The starting design was a nanobody, modelled against a bacterial archease, that lay across the target's strands using all three CDRs and a little framework.

Target sequence: MKNYELLDHTADIGIIVYGETKEKAFESAAEAMFDLMCPLEKIQEKECFDIEVDGEDLESLLVTWLNELLYVFEVQKLLFRRFDVTLIGHNQLISHCYGERFDPKKHEITREIKAVTYNLLKIEQREDKWMIQVVFDI

Starting nanobody: QVQLQESGGGLVQAGGSLRLSCAVSGILVRNNYVYWYRQAPGKQRELVAIITPSGRLFYADSAKGRFTISRDNTKNTVYLQMDNLKPEDTAVYYCNAHVGLNDYWGQGTQVTVSS

A model of the two together, with the target as the first chain:
Amino acid sequence: MKNYELLDHTADIGIIVYGETKEKAFESAAEAMFDLMCPLEKIQEKECFDIEVDGEDLESLLVTWLNELLYVFEVQKLLFRRFDVTLIGHNQLISHCYGERFDPKKHEITREIKAVTYNLLKIEQREDKWMIQVVFDI
Amino acid sequence: QVQLQESGGGLVQAGGSLRLSCAVSGILVRNNYVYWYRQAPGKQRELVAIITPSGRLFYADSAKGRFTISRDNTKNTVYLQMDNLKPEDTAVYYCNAHVGLNDYWGQGTQVTVSS
């Protein structure tokens, strides 16, 4: 069972994820983004790539971080499957991202995500969990 | 082999100060993220502070304004200066480095703050 819900009525792909903390919700969003491109179970944890990003608020931290992951995939050819968001500070995020180099004999990219957008973006703290809604441009 | 060894813990009265050291071998502290965590009895381990390869510093809310993380690259050592200590700072303090796929921890050093 997937840890994310799809938004049904968009031309792009939108998801909703949850986490007990904002860090865990961010991790779930990244997991969902990569699972949409390549099933996570096909991706091994052979390498770790460290990512720091800056942002003005939670929304910009999320969008900047997820777009940086897409950029690393595009440039470094790293497919990620597990994310450890160690700290979300006031204007910064530190993460360790685990995966392996893309191998066309092993990995089939079933969707290509061009960018993470601010469209319909929500990051909300509910009573005992965080919810993130985010839309990807395909 | 990567090894981390904490020292500098002890008993101190509230309002006092301690400086913890994390001596590191097998990697260079200037090239790696190094963390301080703490764990109080009956609680989950919590992040205290981070120093990054670029020298940026991060603090958990409980540590801001009272604790300072730093490093000495020539001694390959990371420090946690703890000022204005409170009884709720009582915990075992651990240093940690995340290197590639591996997570390295020291044995911990006990800090006890008496009222």

All structures and outcomes here were computed, and no experiment backs them. Numbering is sequential along each chain, not by an antibody scheme.

The binder's CDR1 tyrosines, Y33 and Y35, hydrogen-bonded to the target's E52 and H96, respectively. In CDR2, I50 and F58 covered the target's L87 and I94, while R56 formed salt bridges with its E52 and D54. In CDR3, H98 and L101 both met the target's Y98.

The first variant changed Y to H at position 35, where the tyrosine lay against the target's T86 and hydrogen-bonded to its H96. The predicted effect was to weaken binding. No reliable pose emerged, perhaps because the shorter histidine could not span the same gap.

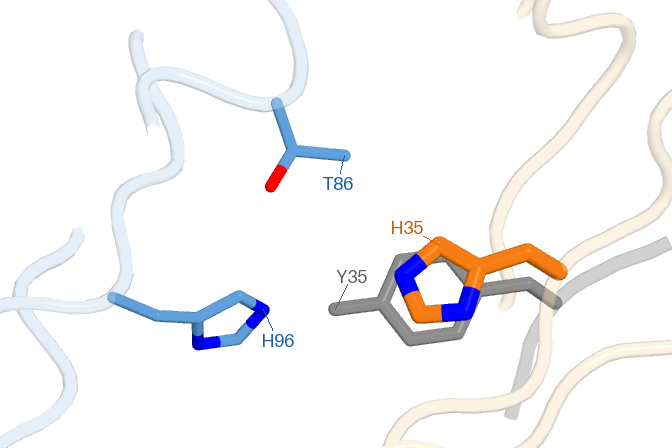
Y to H at position 35 near the target's T86 and H96, with the old side chain gray, the new one orange and target residues blue. Here and below, any dashes link polar atoms that lie close in one sampled model; the text follows the consensus of the predictions, so the two can differ.

Next came G to Y at position 100 with L to P at 101. The glycine grazed the target's C48 and Y98, and the leucine rested on its E45, K46, E47 and Y98. Introducing the pair lowered predicted affinity and left the pose uncertain. Either added bulk or proline's backbone constraint could have disturbed CDR3.

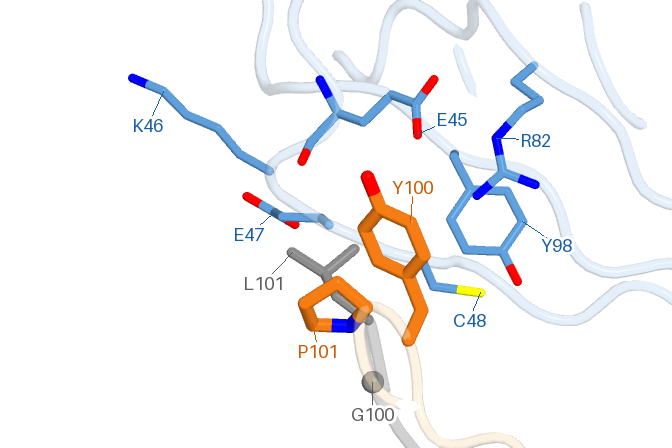
G to Y at 100 and L to P at 101, laid onto the earlier pose, near the target's K46, E47, C48 and Y98.

Another variant combined T to K at position 52 with H to K at 98. The threonine brushed the target's E52 and I94; the histidine packed against its H96 and Y98, hydrogen-bonding to the latter. The changes weakened modelled binding, with no dependable pose. Despite the acidic target residues nearby, flexible lysines may have fitted poorly.

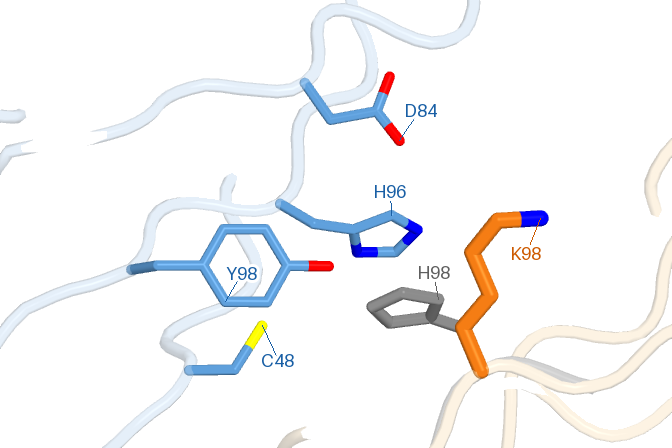
H to K at 98, laid onto the earlier pose, near the target's H96 and Y98.

F to H at position 58 was tried with G to F at 100. F58 covered the target's L87, Q92 and I94, whereas G100 hardly touched the target. The computed effect was weaker binding, and the complex could not be placed confidently. A polar ring on a greasy patch and crowding in CDR3 were both plausible causes.

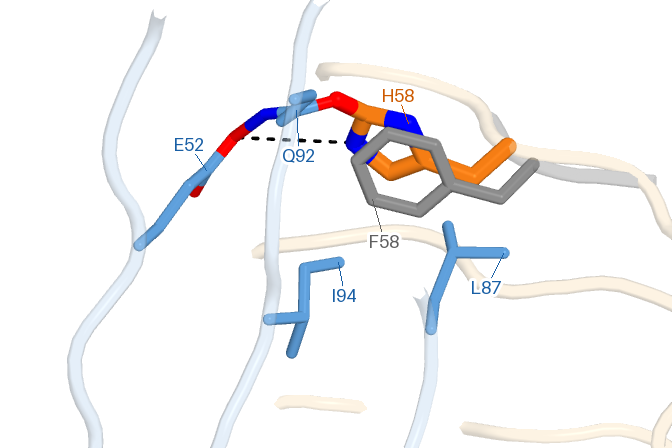
F to H at 58 beside the target's L87, Q92 and I94.

Y to F at position 33 then came with L to E at 57. Y33 lay on the target's D50, E52, I94 and H96, hydrogen-bonding to E52, and L57 skimmed its Q92. Predicted affinity fell, again without a trustworthy pose. Losing the hydroxyl or adding charge near an acidic surface might each have mattered.

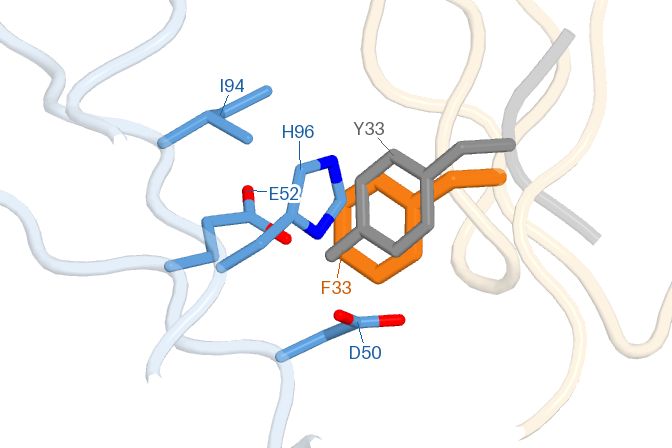
Y to F at 33 among the target's D50, E52, I94 and H96.

T to I at position 52 replaced the threonine that lightly touched the target's E52 and I94. This improved predicted binding and became the running best. Isoleucine packed against the target's E52, probably using its extra carbon bulk to cover the glutamate's aliphatic stem. The gain came even though the binder's Y33 lost its hydrogen bond to that residue.

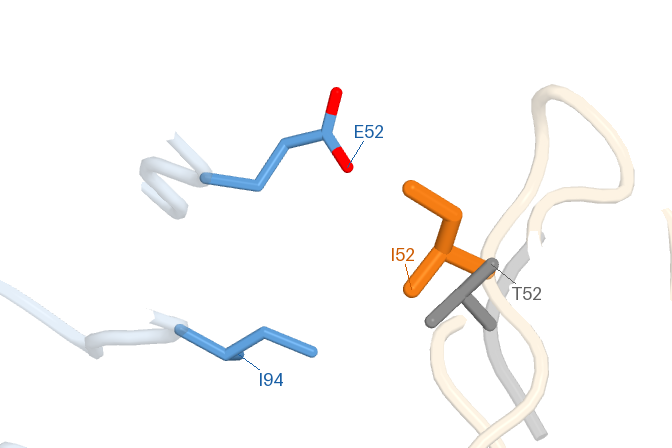
T to I at 52 near the target's E52 and I94.

On this background, Y to F at position 33 was tried alone, where the tyrosine now rested on the target's D50 and I94. The predicted effect was to weaken binding. Phenylalanine kept both contacts, so they did not explain the loss.

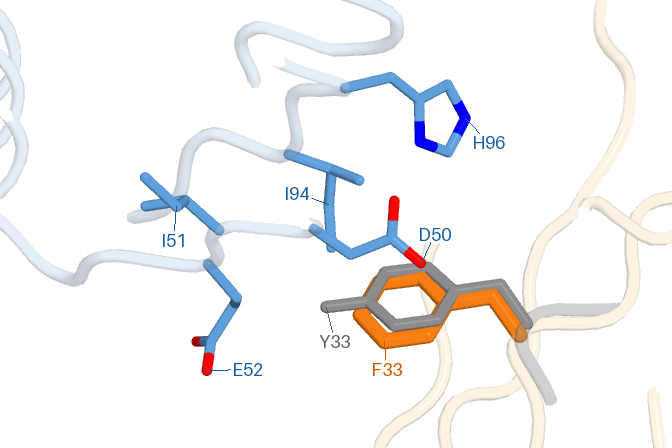
Y to F at 33 beside the target's D50, E52 and I94.

G to R at position 100 replaced a glycine that just reached the target's C48. Introducing it lowered predicted affinity, and no convincing pose was found. The loop may have needed glycine's small size or backbone freedom.

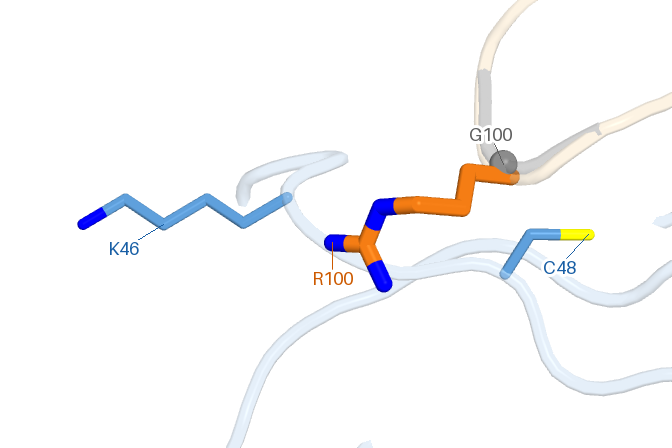
G to R at 100 near the target's K46 and C48.

Y to W at position 35 was paired with H to D at 98. Y35 contacted the target's T86 and H96, and H98 its H96 and Y98, each making a hydrogen bond. The pair greatly weakened modelled binding and gave no reliable pose. Tryptophan may have been too bulky, or aspartate repelled by nearby target acids.

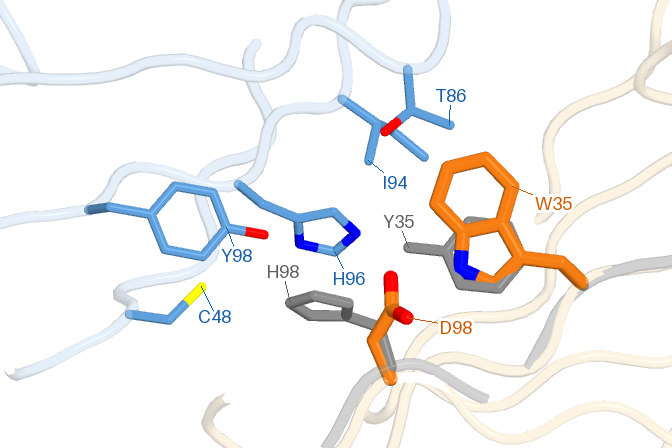
Y to W at 35 and H to D at 98, laid onto the earlier pose, near the target's T86, H96 and Y98.

N to A at position 32 was then combined with Y to F at 33. N32 had no consistent target contact, while Y33 lay on the target's D50 and I94. Predicted binding strengthened greatly, and both changes entered the running best. F33 also reached the target's H96, and the binder's Y35 gained a hydrogen bond to the target's T86. The binder's H98 left the target's Y98 to hydrogen-bond with its D50 and H96. Since F33 alone had fared worse, the comparison pointed to A32, which made no steady contact itself and perhaps helped CDR1 settle.

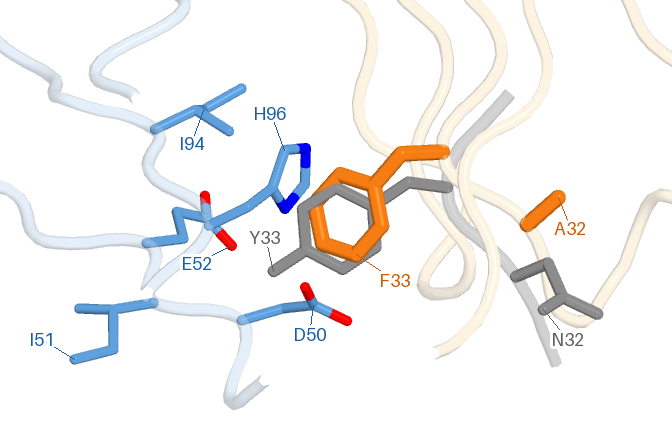
N to A at 32 and Y to F at 33 near the target's D50, I94 and H96.

F to Y at position 33 came next with H to Q at 98. F33 packed against the target's D50, I94 and H96, and H98 hydrogen-bonded to its D50 and H96. Introducing both sharply lowered predicted affinity. Y33 regained its bond to the target's E52, but the binder's R56 lost its salt bridge there. Q98 bonded to the target's Y98 instead of D50 and H96, a plausible cost, though the changes were not separated.

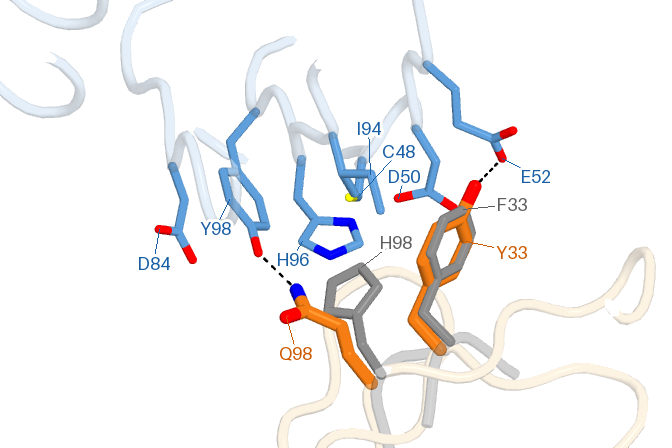
F to Y at 33 and H to Q at 98 near the target's D50, E52, H96 and Y98.

F to L at position 33 was tried with D to E at 103. F33 sat on the target's D50, I94 and H96; D103 scarcely met its Y98. The pair weakened modelled binding considerably. L33 lost the target's I94, E103 made no lasting contact, and the binder's H98 lost its bond to the target's D50. Leucine probably covered this surface less well than a flat ring.

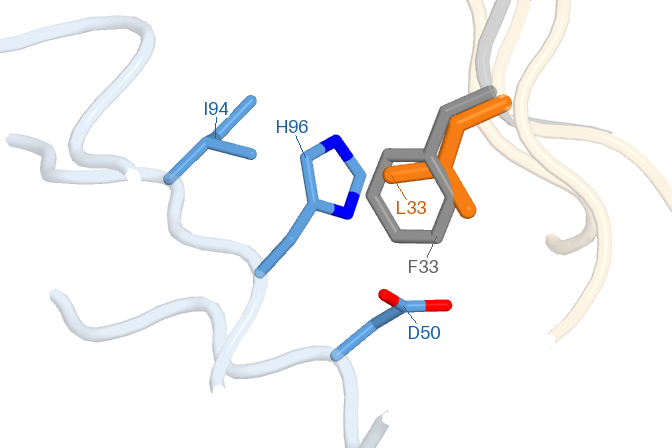
F to L at 33 among the target's D50, I94 and H96.

F to Y at position 33 was also paired with F to L at 58. The old rings shared the target's I94, with F33 also on its D50 and H96, and F58 on its L87 and Q92. The computed effect was stronger binding, and this became the running best. Y33 hydrogen-bonded to the target's E52, while L58 kept only its I94. The binder's I50 shifted from the target's L87 to I88, H98 regained packing on the target's Y98, and D103 came near the target's like-charged D84. The restored bond may have helped, but neither change could be credited alone.

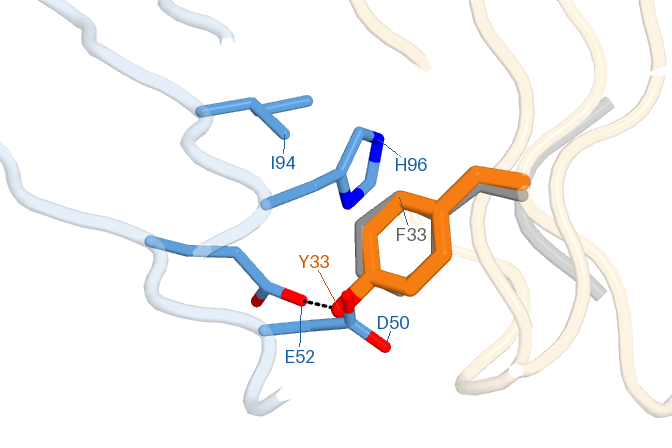
F to Y at 33 beside the target's D50, E52, I94 and H96.

G to W at position 100 came with L to F at 101. G100 grazed the target's C48 and Y98, and L101 lay along its K46, E47, C48 and Y98. Predicted affinity dropped steeply. W100 packed on the target's C48 and F101 kept the leucine's partners, but the binder's H98 lost its bond to the target's D50 and its packing on Y98. The larger rings probably displaced the loop.

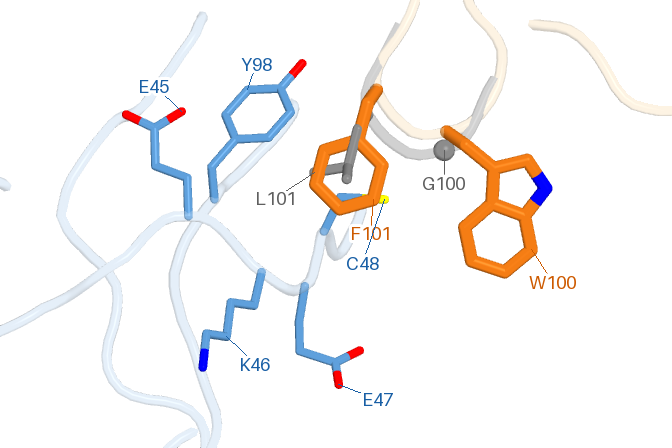
G to W at 100 and L to F at 101 near the target's K46, E47, C48 and Y98.

I to L at position 50 altered a side chain resting on the target's I88 and I94. It had essentially no effect on predicted binding and was not kept. Leucine touched both more lightly, suggesting that snug packing here was not critical.

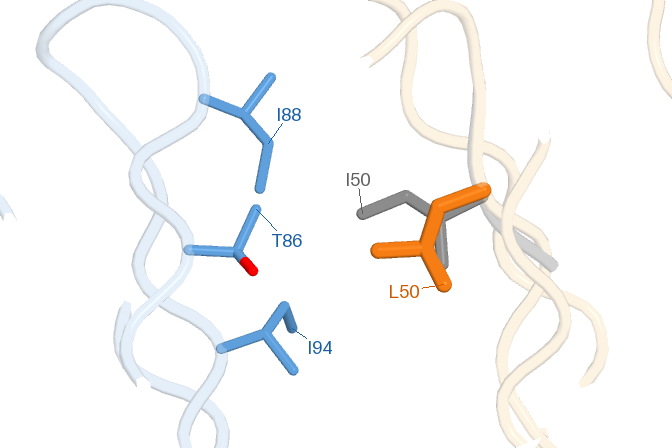
I to L at 50 near the target's I88 and I94.

D to E at position 103 lengthened the acid lying near the target's D84. The computed effect was to leave binding about as it was, so aspartate stayed. The like charges remained close, and the binder's H98 lost its hydrogen bonds and its packing on the target's Y98. Those bonds were therefore an imperfect guide to the outcome.

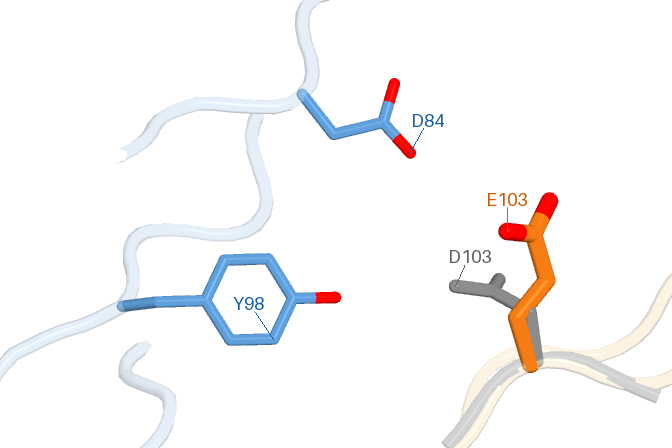
D to E at 103 near the target's D84 and Y98.

The best design overall carried N to A at position 32, T to I at 52 and F to L at 58, with tyrosine restored at 33. It had a confidently modelled interface and far better predicted binding than the start.

Final nanobody: QVQLQESGGGLVQAGGSLRLSCAVSGILVRNAYVYWYRQAPGKQRELVAIIIPSGRLLYADSAKGRFTISRDNTKNTVYLQMDNLKPEDTAVYYCNAHVGLNDYWGQGTQVTVSS

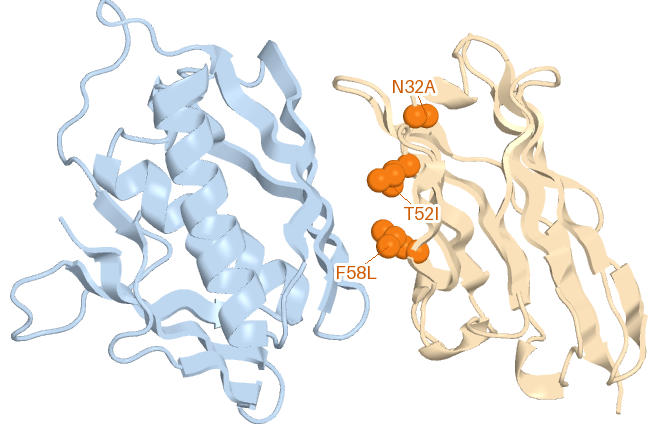
The final complex, with the target pale blue, the binder pale orange and side chains that differ from the start as orange spheres.

For this target, the predictions favor an aromatic ring at binder position 33 over the target's D50, I94 and H96, supported by alanine at 32. They favor tyrosine at 35 and histidine at 98, both hydrogen-bonding to the target's H96, although H98 was only ever replaced alongside another change. In CDR2, the favored arrangement has isoleucine at 52 against the target's E52, aliphatic side chains at 50 and 58 over its I94, and R56 paired with its D54. In CDR3, it keeps glycine at 100 and leucine at 101 beside the target's K46 to C48 and Y98. The predictions argue against bulk at 100, histidine at 35, and giving up the ring at 33 or the histidine at 98.